Designing a nanobody against a Cytophagales nitrite reductase

The target is a nitrite reductase from Cytophagales, possibly a single domain of that protein. The binder is a 117-residue nanobody (VHH).

Target sequence: MSKKYTLGANREGAINLLPDGIIKLVQVGSTKVCLVRMAEAVYAFQHLCPHQAASLYEGKVNGMGQVICPLHHYRFDMKTGDVMSGTCPDLKTFPAKLTEEGIVIYI

Starting nanobody: QVQLQESGGGLVQAGGSLRLSCKASGIISRLDIVTWYRQAPGKERELVALIKSDGYIKTVDSVKGRFTISRDNVQNTVYLEMNNLKPEDTAVYYCNAESYYSPADYWGQGTQVTVSS

Folding the sequences together gives this model.
């Protein structure tokens, strides 16, 4: 059973916490989570790349909604977790959205 | 539409210094993270250092204390200051950046650094 977490206190606070296209690393409960906002969409995914555990906080985000690992440039869809290039396990993602209460994440 | 240009490479004696530049050409609305990689002949491309728009910096252990990455947001340029160079630092150095609005992973042609013993 997942638990609900809310970050940012309100919508304005959440937007200030997550500038567009910038990867932030936050502690959500007992889990370190990467967060990315692209306009109204918010994506949450595991901190460490499934390939060789490089930090995805040190990665890149592109306009196709993919996070790119800094070590070997493996790409993952931030919504589905699907590996888009390379051969490794899929990226673990968590449901997340921008609301008037802030960023809501289920883990 | 966006091109990255590395410059500042050359031949230097061991113990010497070089400053590499990574300048984005064209119209850029934002640069979040810029990463320097290097590739020696016959070896895999490896991460050297990176800098994020929020000031976060990572430098790999093999060059820590010798290489410093910095960012000039006015000139849209990232620098790699390389001090106390060793023959093992000989490689083609590449910068890599991603525009939020571009789907492509951008690489320059690189700049050769050769460190003689």
């Amino acid at each position: 059973m997942s638990k609900k977490y809310t970050l940012g206190a309100n919508r304005e606070g959440a937007i200030n916490l997550l500038p567009d296209g910038i990867i932030k690393l936050v502690q959500v409960g007992s889990t370190k989570v990467c967060l990315v906002r692209m306009a109204e969409a918010v994506y949450a995914f595991q901190h460490l790349c499934p390939h060789q555990a490089a930090s995805l906080y040190e990665g890149k985000v592109n306009g196709m909604g993919q996070v790119i690992c800094p070590l070997h440039h493996y790409r993952f869809d931030m919504k589905t977790g699907d590996v888009m290039s390379g051969t490794c396990p899929d990226l673990k993602t968590f449901p997340a959205k921008l609301t008037e209460e802030g960023i809501v994440i289920y883990i | 539409q966006v091109q990255l240009q590395e410059s500042g490479g050359g031949l230097v004696q061991a113990g010497g210094s070089l400053r590499l530049s990574c300048k984005a050409s064209g119209i850029i609305s934002r640069l979040d993270i810029v990463t320097w990689y290097r590739q020696a002949p016959g070896k895999e491309r490896e991460l050297v250092a990176l800098i994020k728009s929020d000031g976060y910096i990572k430098t790999v252990d093999s060059v820590k204390g010798r290489f410093t990455i910095s960012r000039d947001n006015v000139q849209n340029t990232v620098y790699l200051e390389m001090n106390n160079l060793k023959p093992e630092d000989t490689a083609v150095y590449y910068c890599n950046a991603e525009s939020y609005y571009s789907p492509a992973d951008y690489w320059g042609q690189g700049t050769q650094v050769t460190v003689s013993s």

The site takes in target residues D20 to K24, M38, the stretch from Y57 to M64, and I68, P70 and H73. Y57 and E58 are helical, and the rest lie in strands and loops. The nanobody meets this surface with all three binding loops (CDR1, CDR2 and CDR3) and with its framework residues Y37 and W107.

All structures and binding outcomes here are computed, not measured. Numbering runs sequentially along each chain and follows no antibody scheme. Each step edits the working design, meaning the best so far, and is compared with it.

What does I33A, in CDR1, do to the starting nanobody?

Result: A large predicted gain, and this becomes the working design. Isoleucine packs against the target's E58 and K60, whereas alanine touches only K60. Meanwhile, binder D32 and K52 gain hydrogen bonds to the backbone of target I23, and binder E98 reaches target I68. The smaller side chain probably lets the neighbouring loops settle closer.

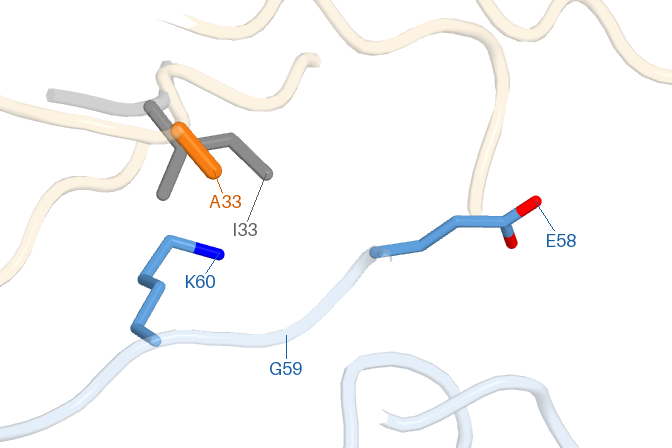
I33A beside target E58, G59 and K60, with the old side chain gray, the new one orange and the target's residues blue. Throughout, dashed lines are the polar contacts of just the one model drawn; some don't hold up in repeat predictions, and the text doesn't count them.

How does D32S/S53T/S99V, with an edit in each loop, compare?

Result: The predicted loss is large. Binder D32 gives up its packing on target I22 and its bond to the I23 backbone, and none of the new residues holds a steady contact. Framework Y37 also loses target H73. Binder L50 picks up target P70 and binder Y101 bonds to target D20, which suggests a shifted fit, but no single edit can be blamed.

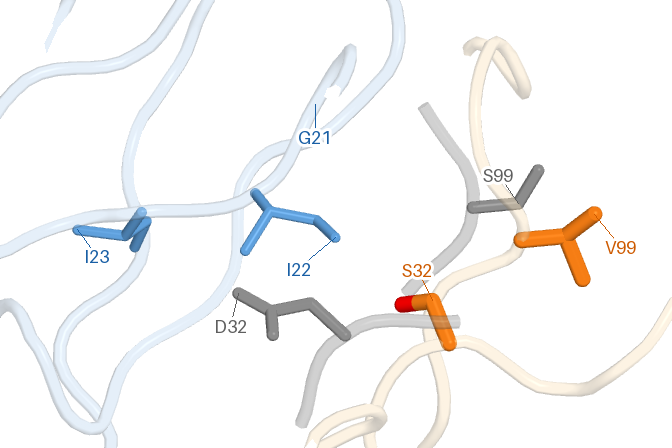
D32S and S99V with target G21, I22 and I23.

What happens with E98L in CDR3?

Result: Predicted binding is about the same, so the edit is not kept. Glutamate packs on target K60 and I68 and forms a salt bridge with R75, at the edge of the site. Leucine packs on K60 and N62 instead, and binder L47 loses contact with target P70. The new nonpolar packing appears to roughly offset what is given up.

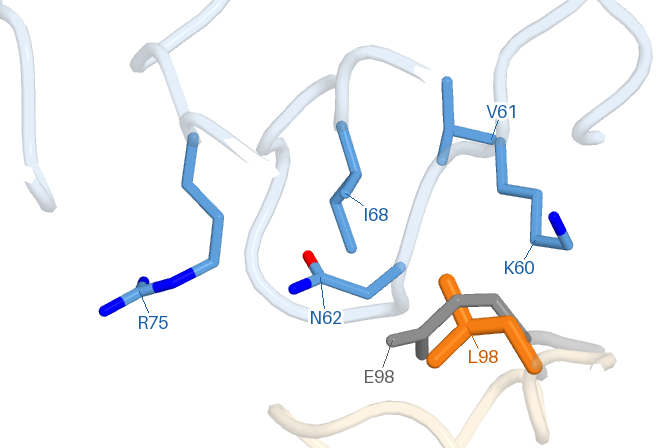
E98L among target K60, V61, N62, I68 and R75.

How does the design respond to Y56K in CDR2?

Result: With a large predicted loss. The tyrosine lies against target Y57 and E58 and hydrogen-bonds to E58. Lysine might seem a good partner for that glutamate, yet the variant cannot be placed on the target with confidence. A flexible, charged chain is probably a poor substitute for the flat ring and its hydroxyl.

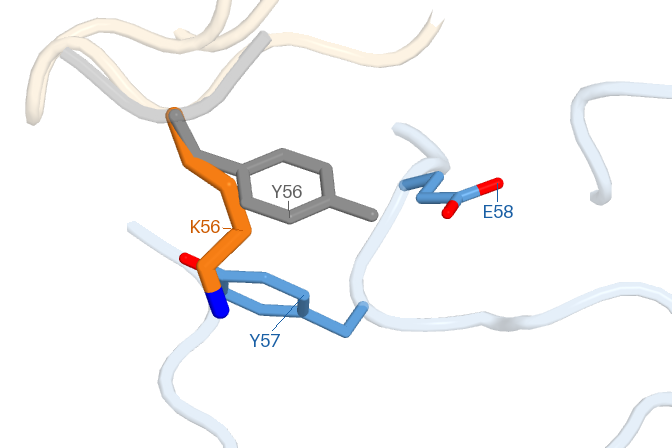
Y56K near target Y57 and E58, with the variant laid onto the earlier design's pose.

What comes of D32I/A33R in CDR1 together with D105Y in CDR3?

Result: A large predicted loss follows, and no reliable binding pose emerges. Isoleucine has no side-chain group to replace D32's hydrogen bond to target I23, and arginine brings bulk and positive charge next to target K60. Tyrosine replaces an aspartate that only grazes target H73 and R75. Crowding at position 33 would fit the I33A result, though it is not tested alone here.

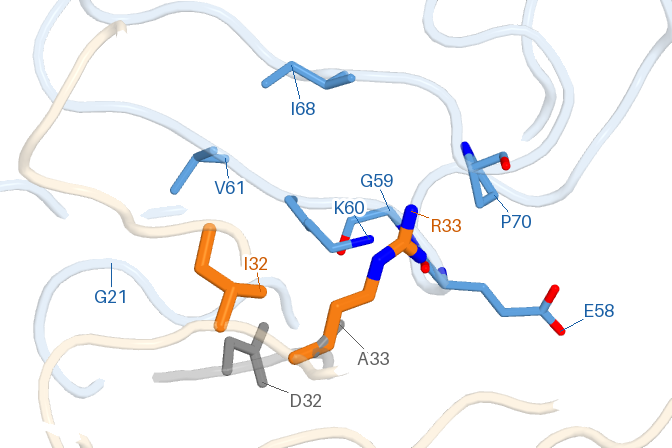
A33R and D32I, laid onto the earlier design's pose, with target G21, E58 to V61, I68 and P70.

What is the effect of E98L/S99A/D105E, all in CDR3?

Result: A predicted gain, and all three edits enter the working design. Binder L98 now packs along target K60, V61 and N62, while A99 just brushes V61. E105, longer than the aspartate it replaces, packs on target I68 and hydrogen-bonds to H73. Since E98L alone is neutral, the gain seems to need at least one of the other edits. The added reach at 105 is a plausible contributor.

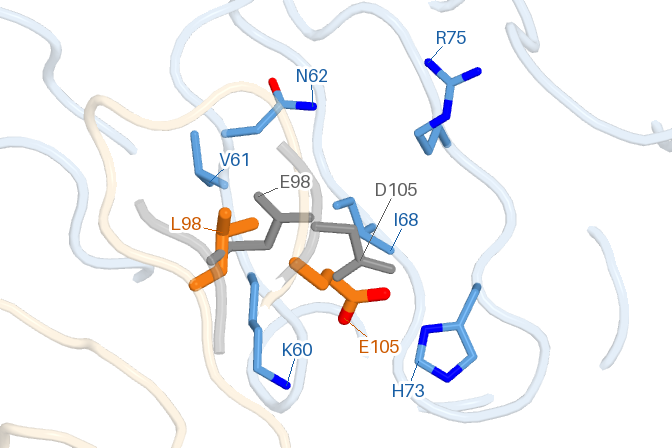
E98L and D105E with target K60, V61, N62, I68, H73 and R75.

What does Y56K do in this updated design?

Result: It again brings a large predicted loss. This time there is a pose to inspect: lysine still touches target Y57, but both the packing and the hydrogen bond with E58 are gone. Binder D54 also loses a salt bridge to target K24. Opposite charge evidently does not guarantee a contact, and tyrosine appears to have the better shape for this helical patch.

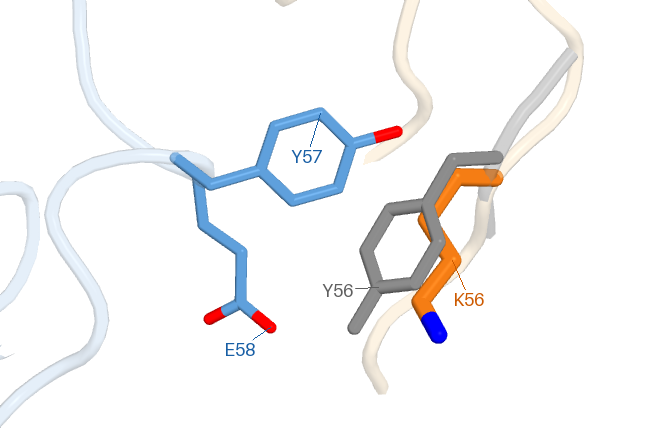
Y56K beside target Y57 and E58.

How does S102G in CDR3 fare?

Result: It gives a predicted loss. Serine and glycine both make a backbone-to-backbone hydrogen bond with target G63, so the contacts do not explain the difference. Glycine may leave the loop more flexible and harder to hold in its bound shape.

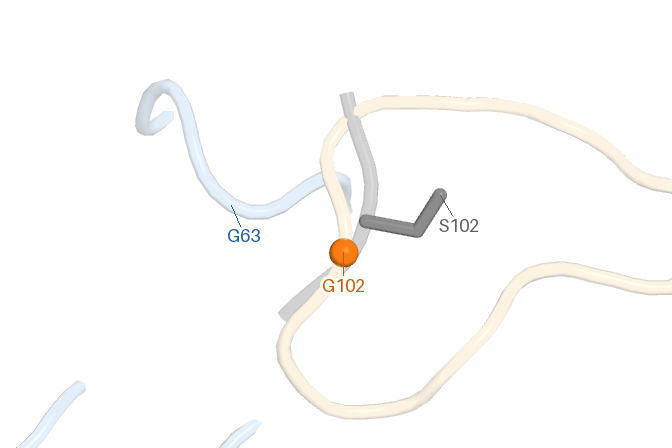
S102G next to target G63.

What follows from L98F in CDR3?

Result: The model predicts a large loss. Phenylalanine keeps target K60 and N62 but trades V61 for I68, while binder E105 loses its own packing on I68. The salt bridge from binder D54 to target K24 goes too. The rigid ring may crowd its neighbour in a space that accommodates leucine or glutamate.

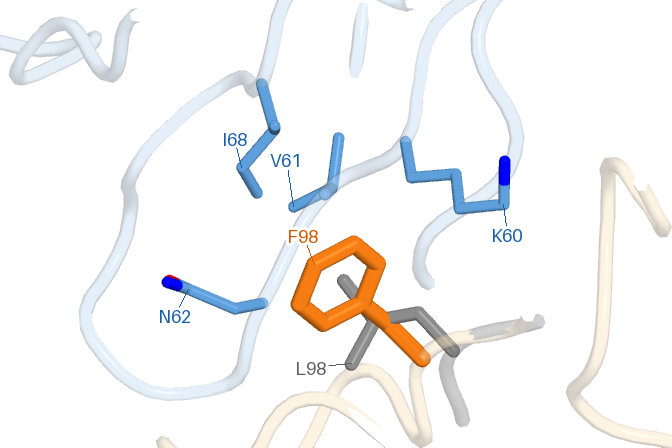
L98F among target K60, V61, N62 and I68.

What about the binder edit I57T in CDR2?

Result: A predicted gain, which is carried into the working design. Neither isoleucine nor threonine makes steady contact with the target, so the interface offers no direct explanation. A more polar residue may suit the loop itself. Binder D54's salt bridge to target K24 disappears here as well, so losing it is unlikely to account for the Y56K and L98F outcomes.

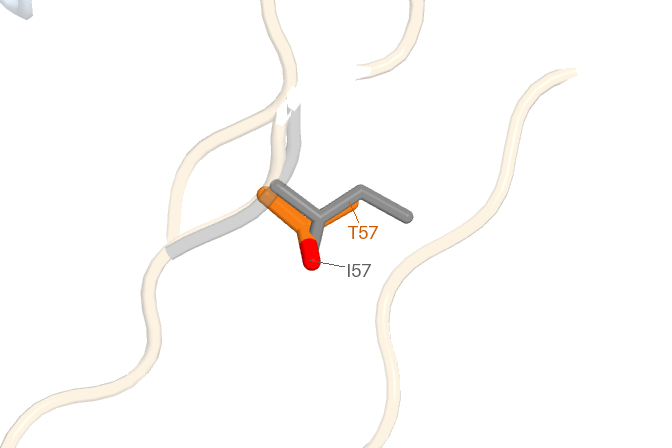
I57T, with no target residue close enough to be drawn.

What is the outcome of Y101W in CDR3?

Result: Predicted binding holds level, and the tyrosine stays. Either ring only skims target G63, so the larger tryptophan apparently finds no extra surface to cover.

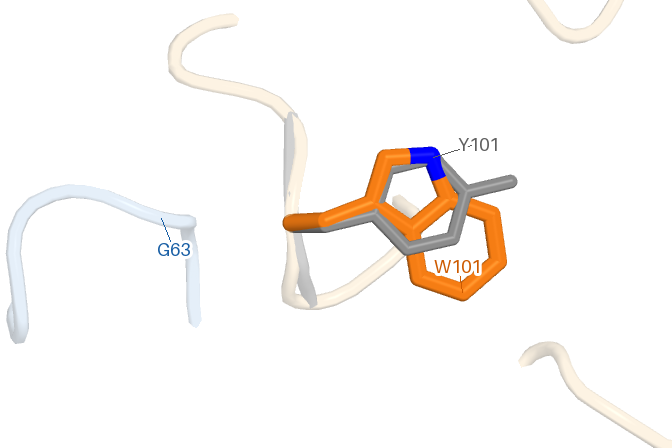
Y101W near target G63.

How do D32E/S53N/N96L, spread across the loops, affect the design?

Result: Together they cause a large predicted loss and leave the pose uncertain. Glutamate keeps D32's charge but lengthens a side chain that fits against target I22 and I23. Asparagine replaces a serine at the fringe of I22, and leucine removes the amide through which binder N96 bonds to target K60. Any of these could contribute.

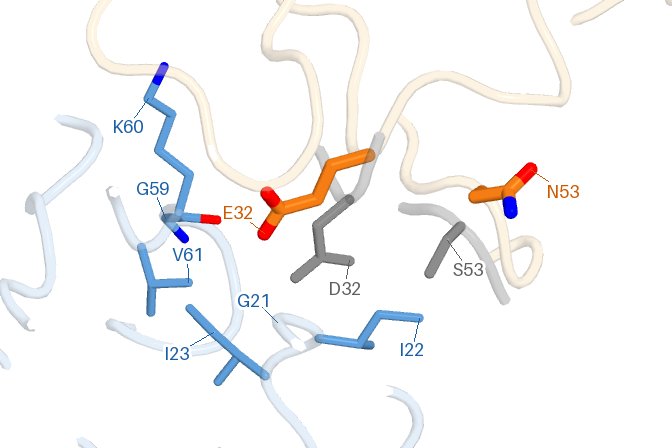
D32E and S53N with target G21 to I23 and G59 to V61.

What does L31I in CDR1 do?

Result: There is no appreciable predicted change, and the edit is set aside. Neither residue stays in contact with the target, and the two are alike in size and hydrophobicity.

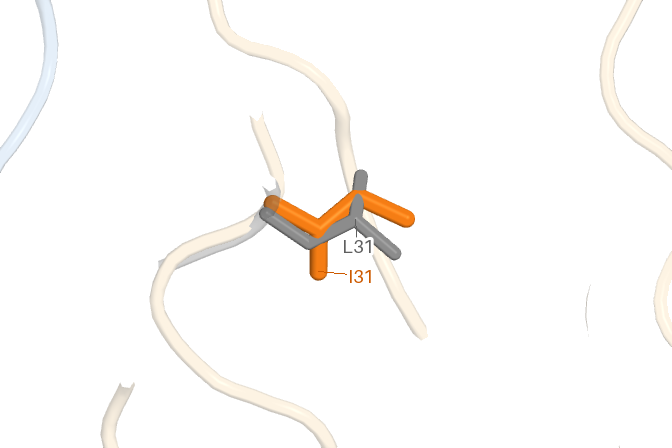
L31I, with no target residue near enough to be drawn.

What happens when the CDR3 tip carries Y100D/Y101Q/S102K?

Result: The combination yields a predicted loss. Binder Y100's packing on target D20 and G21 disappears, as do the backbone bonds from positions 100 and 102 to target G63. Q101 only brushes target M64. Even the unedited L98 loses its packing on target K60, V61 and N62, suggesting that the loop pulls away. Aspartate near target D20 may be repelled, but the edits' effects cannot be separated.

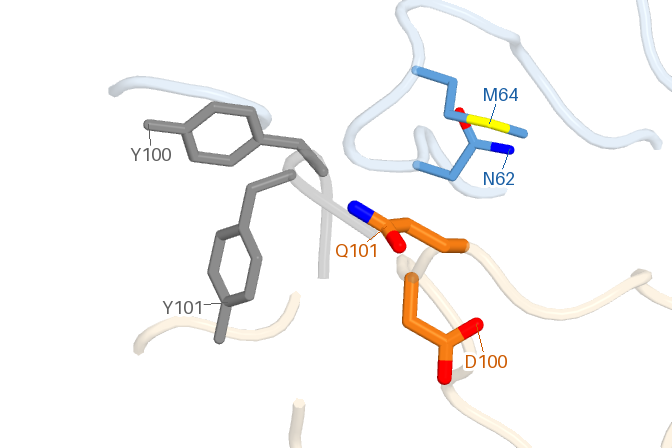
Y100D and Y101Q with target N62 and M64, the old binder laid onto the new pose.

How does K52V in CDR2 fare alongside A97Y/L98T in CDR3?

Result: A large loss is predicted, with no dependable pose. Binder K52 packs on target Y57 and hydrogen-bonds to the backbones of I23 and Y57, bonds that a valine side chain cannot make. Tyrosine adds bulk where A97 just touches target K60, and threonine offers less nonpolar surface than L98. The blame may be shared.

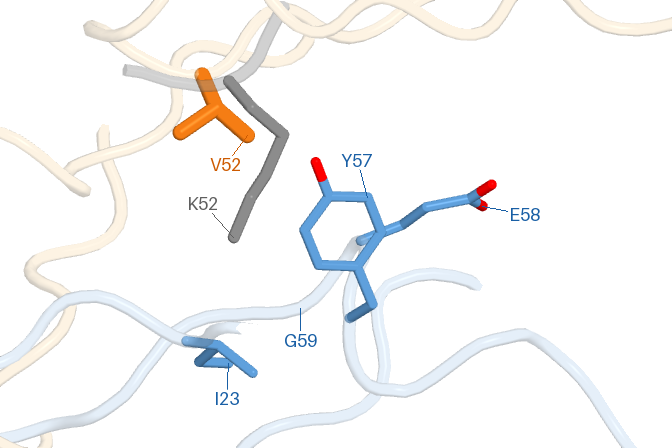
K52V with target I23, Y57, E58 and G59, the variant laid onto the earlier design's pose.

What does L50Q in CDR2 bring?

Result: A large predicted loss, and the model no longer settles on a pose. Leucine packs against target E58, a charged residue whose side chain nonetheless has a nonpolar stem. Glutamine probably puts a polar amide in a sheltered spot better served by hydrocarbon.

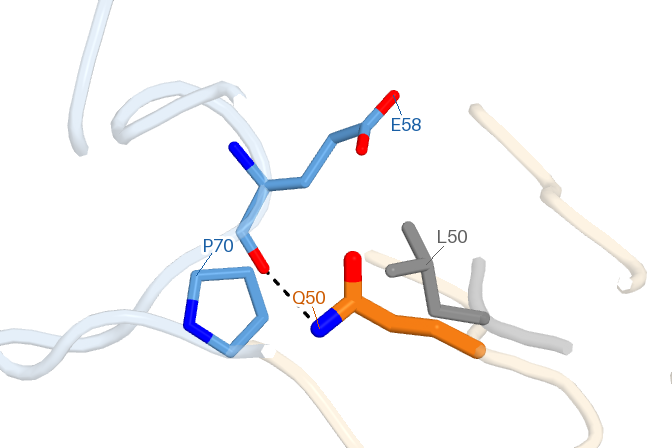
L50Q with target E58 and P70.

How does I28L in CDR1 compare?

Result: The prediction is essentially unchanged, so isoleucine remains. This position makes no lasting target contact with either residue, which probably explains its tolerance of a close substitute.

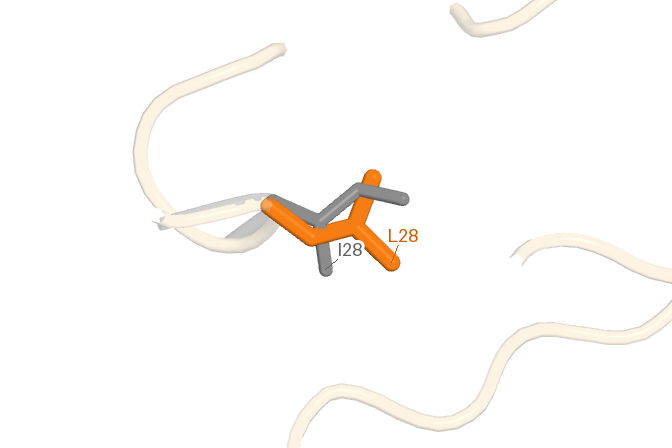
I28L, with no target residue close enough to be shown.

What is the effect of K52I in CDR2?

Result: This edit alone produces a large predicted loss, and no convincing pose is found. Isoleucine is shorter than lysine and lacks the amino group that can bridge the backbones of target I23 and Y57. That link between a loop and a helix of the target seems to be something hydrophobic packing cannot replace.

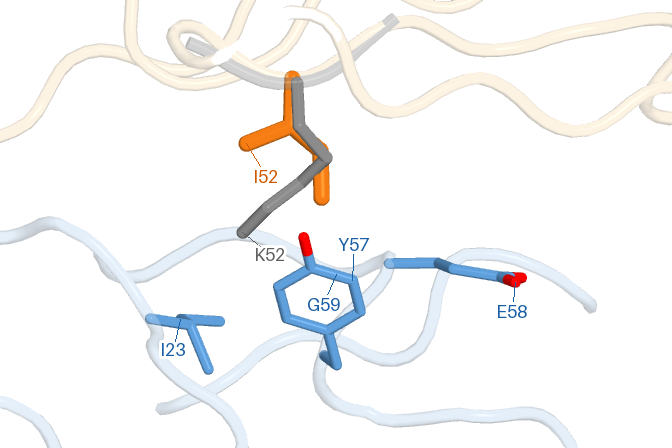
K52I, laid onto the earlier design's pose, with target I23, Y57, E58 and G59.

The best design overall carries I33A/I57T/E98L/S99A/D105E. It shows a large predicted gain over the start, and its interface is modelled with confidence.

Final nanobody: QVQLQESGGGLVQAGGSLRLSCKASGIISRLDAVTWYRQAPGKERELVALIKSDGYTKTVDSVKGRFTISRDNVQNTVYLEMNNLKPEDTAVYYCNALAYYSPAEYWGQGTQVTVSS

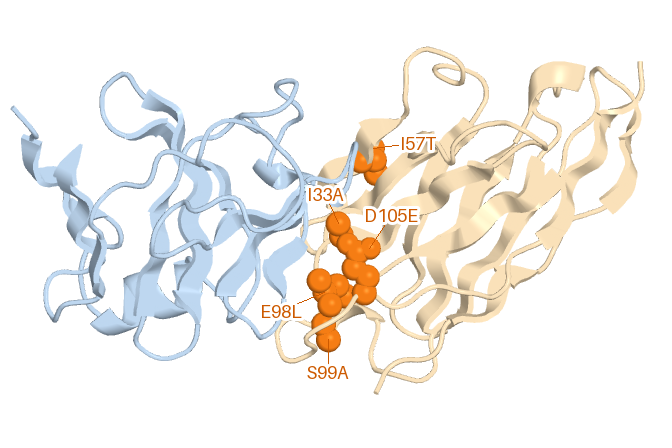
The whole final complex, with the target pale blue, the binder pale orange and the side chains that differ from the start as orange spheres.

For this target, the predictions favor a close fit around its Y57, E58 and K60. In the binder, that means a small residue at 33, nonpolar leucine at 50, tyrosine at 56, and lysine at 52 to reach the target backbone. Binder D54 bonds to target Y57, binder K58 pairs with target E58, and binder T35 and N96 bond to target K60. Binder D32 meets target I22 and I23. These polar contacts persist in the best design, though none of those residues is edited alone.

In CDR3, the favored arrangement has leucine at 98 along target K60 to N62, together with alanine at 99 and a glutamate at 105 that reaches target I68 and H73. Binder Y100 and S102 pair with the backbone of target G63, P103 rests on target M64, and framework Y37 and W107 flank target H73. Threonine is preferred at binder position 57 despite lying off the interface, while similar residues at 28, 31 and 101 make little difference.

The predictions argue against bulk at binder position 33, glutamine at 50, a branched hydrophobic residue at 52, lysine at 56, phenylalanine at 98, and glycine at 102. They also discourage replacing the whole CDR3 tip with charged and polar residues.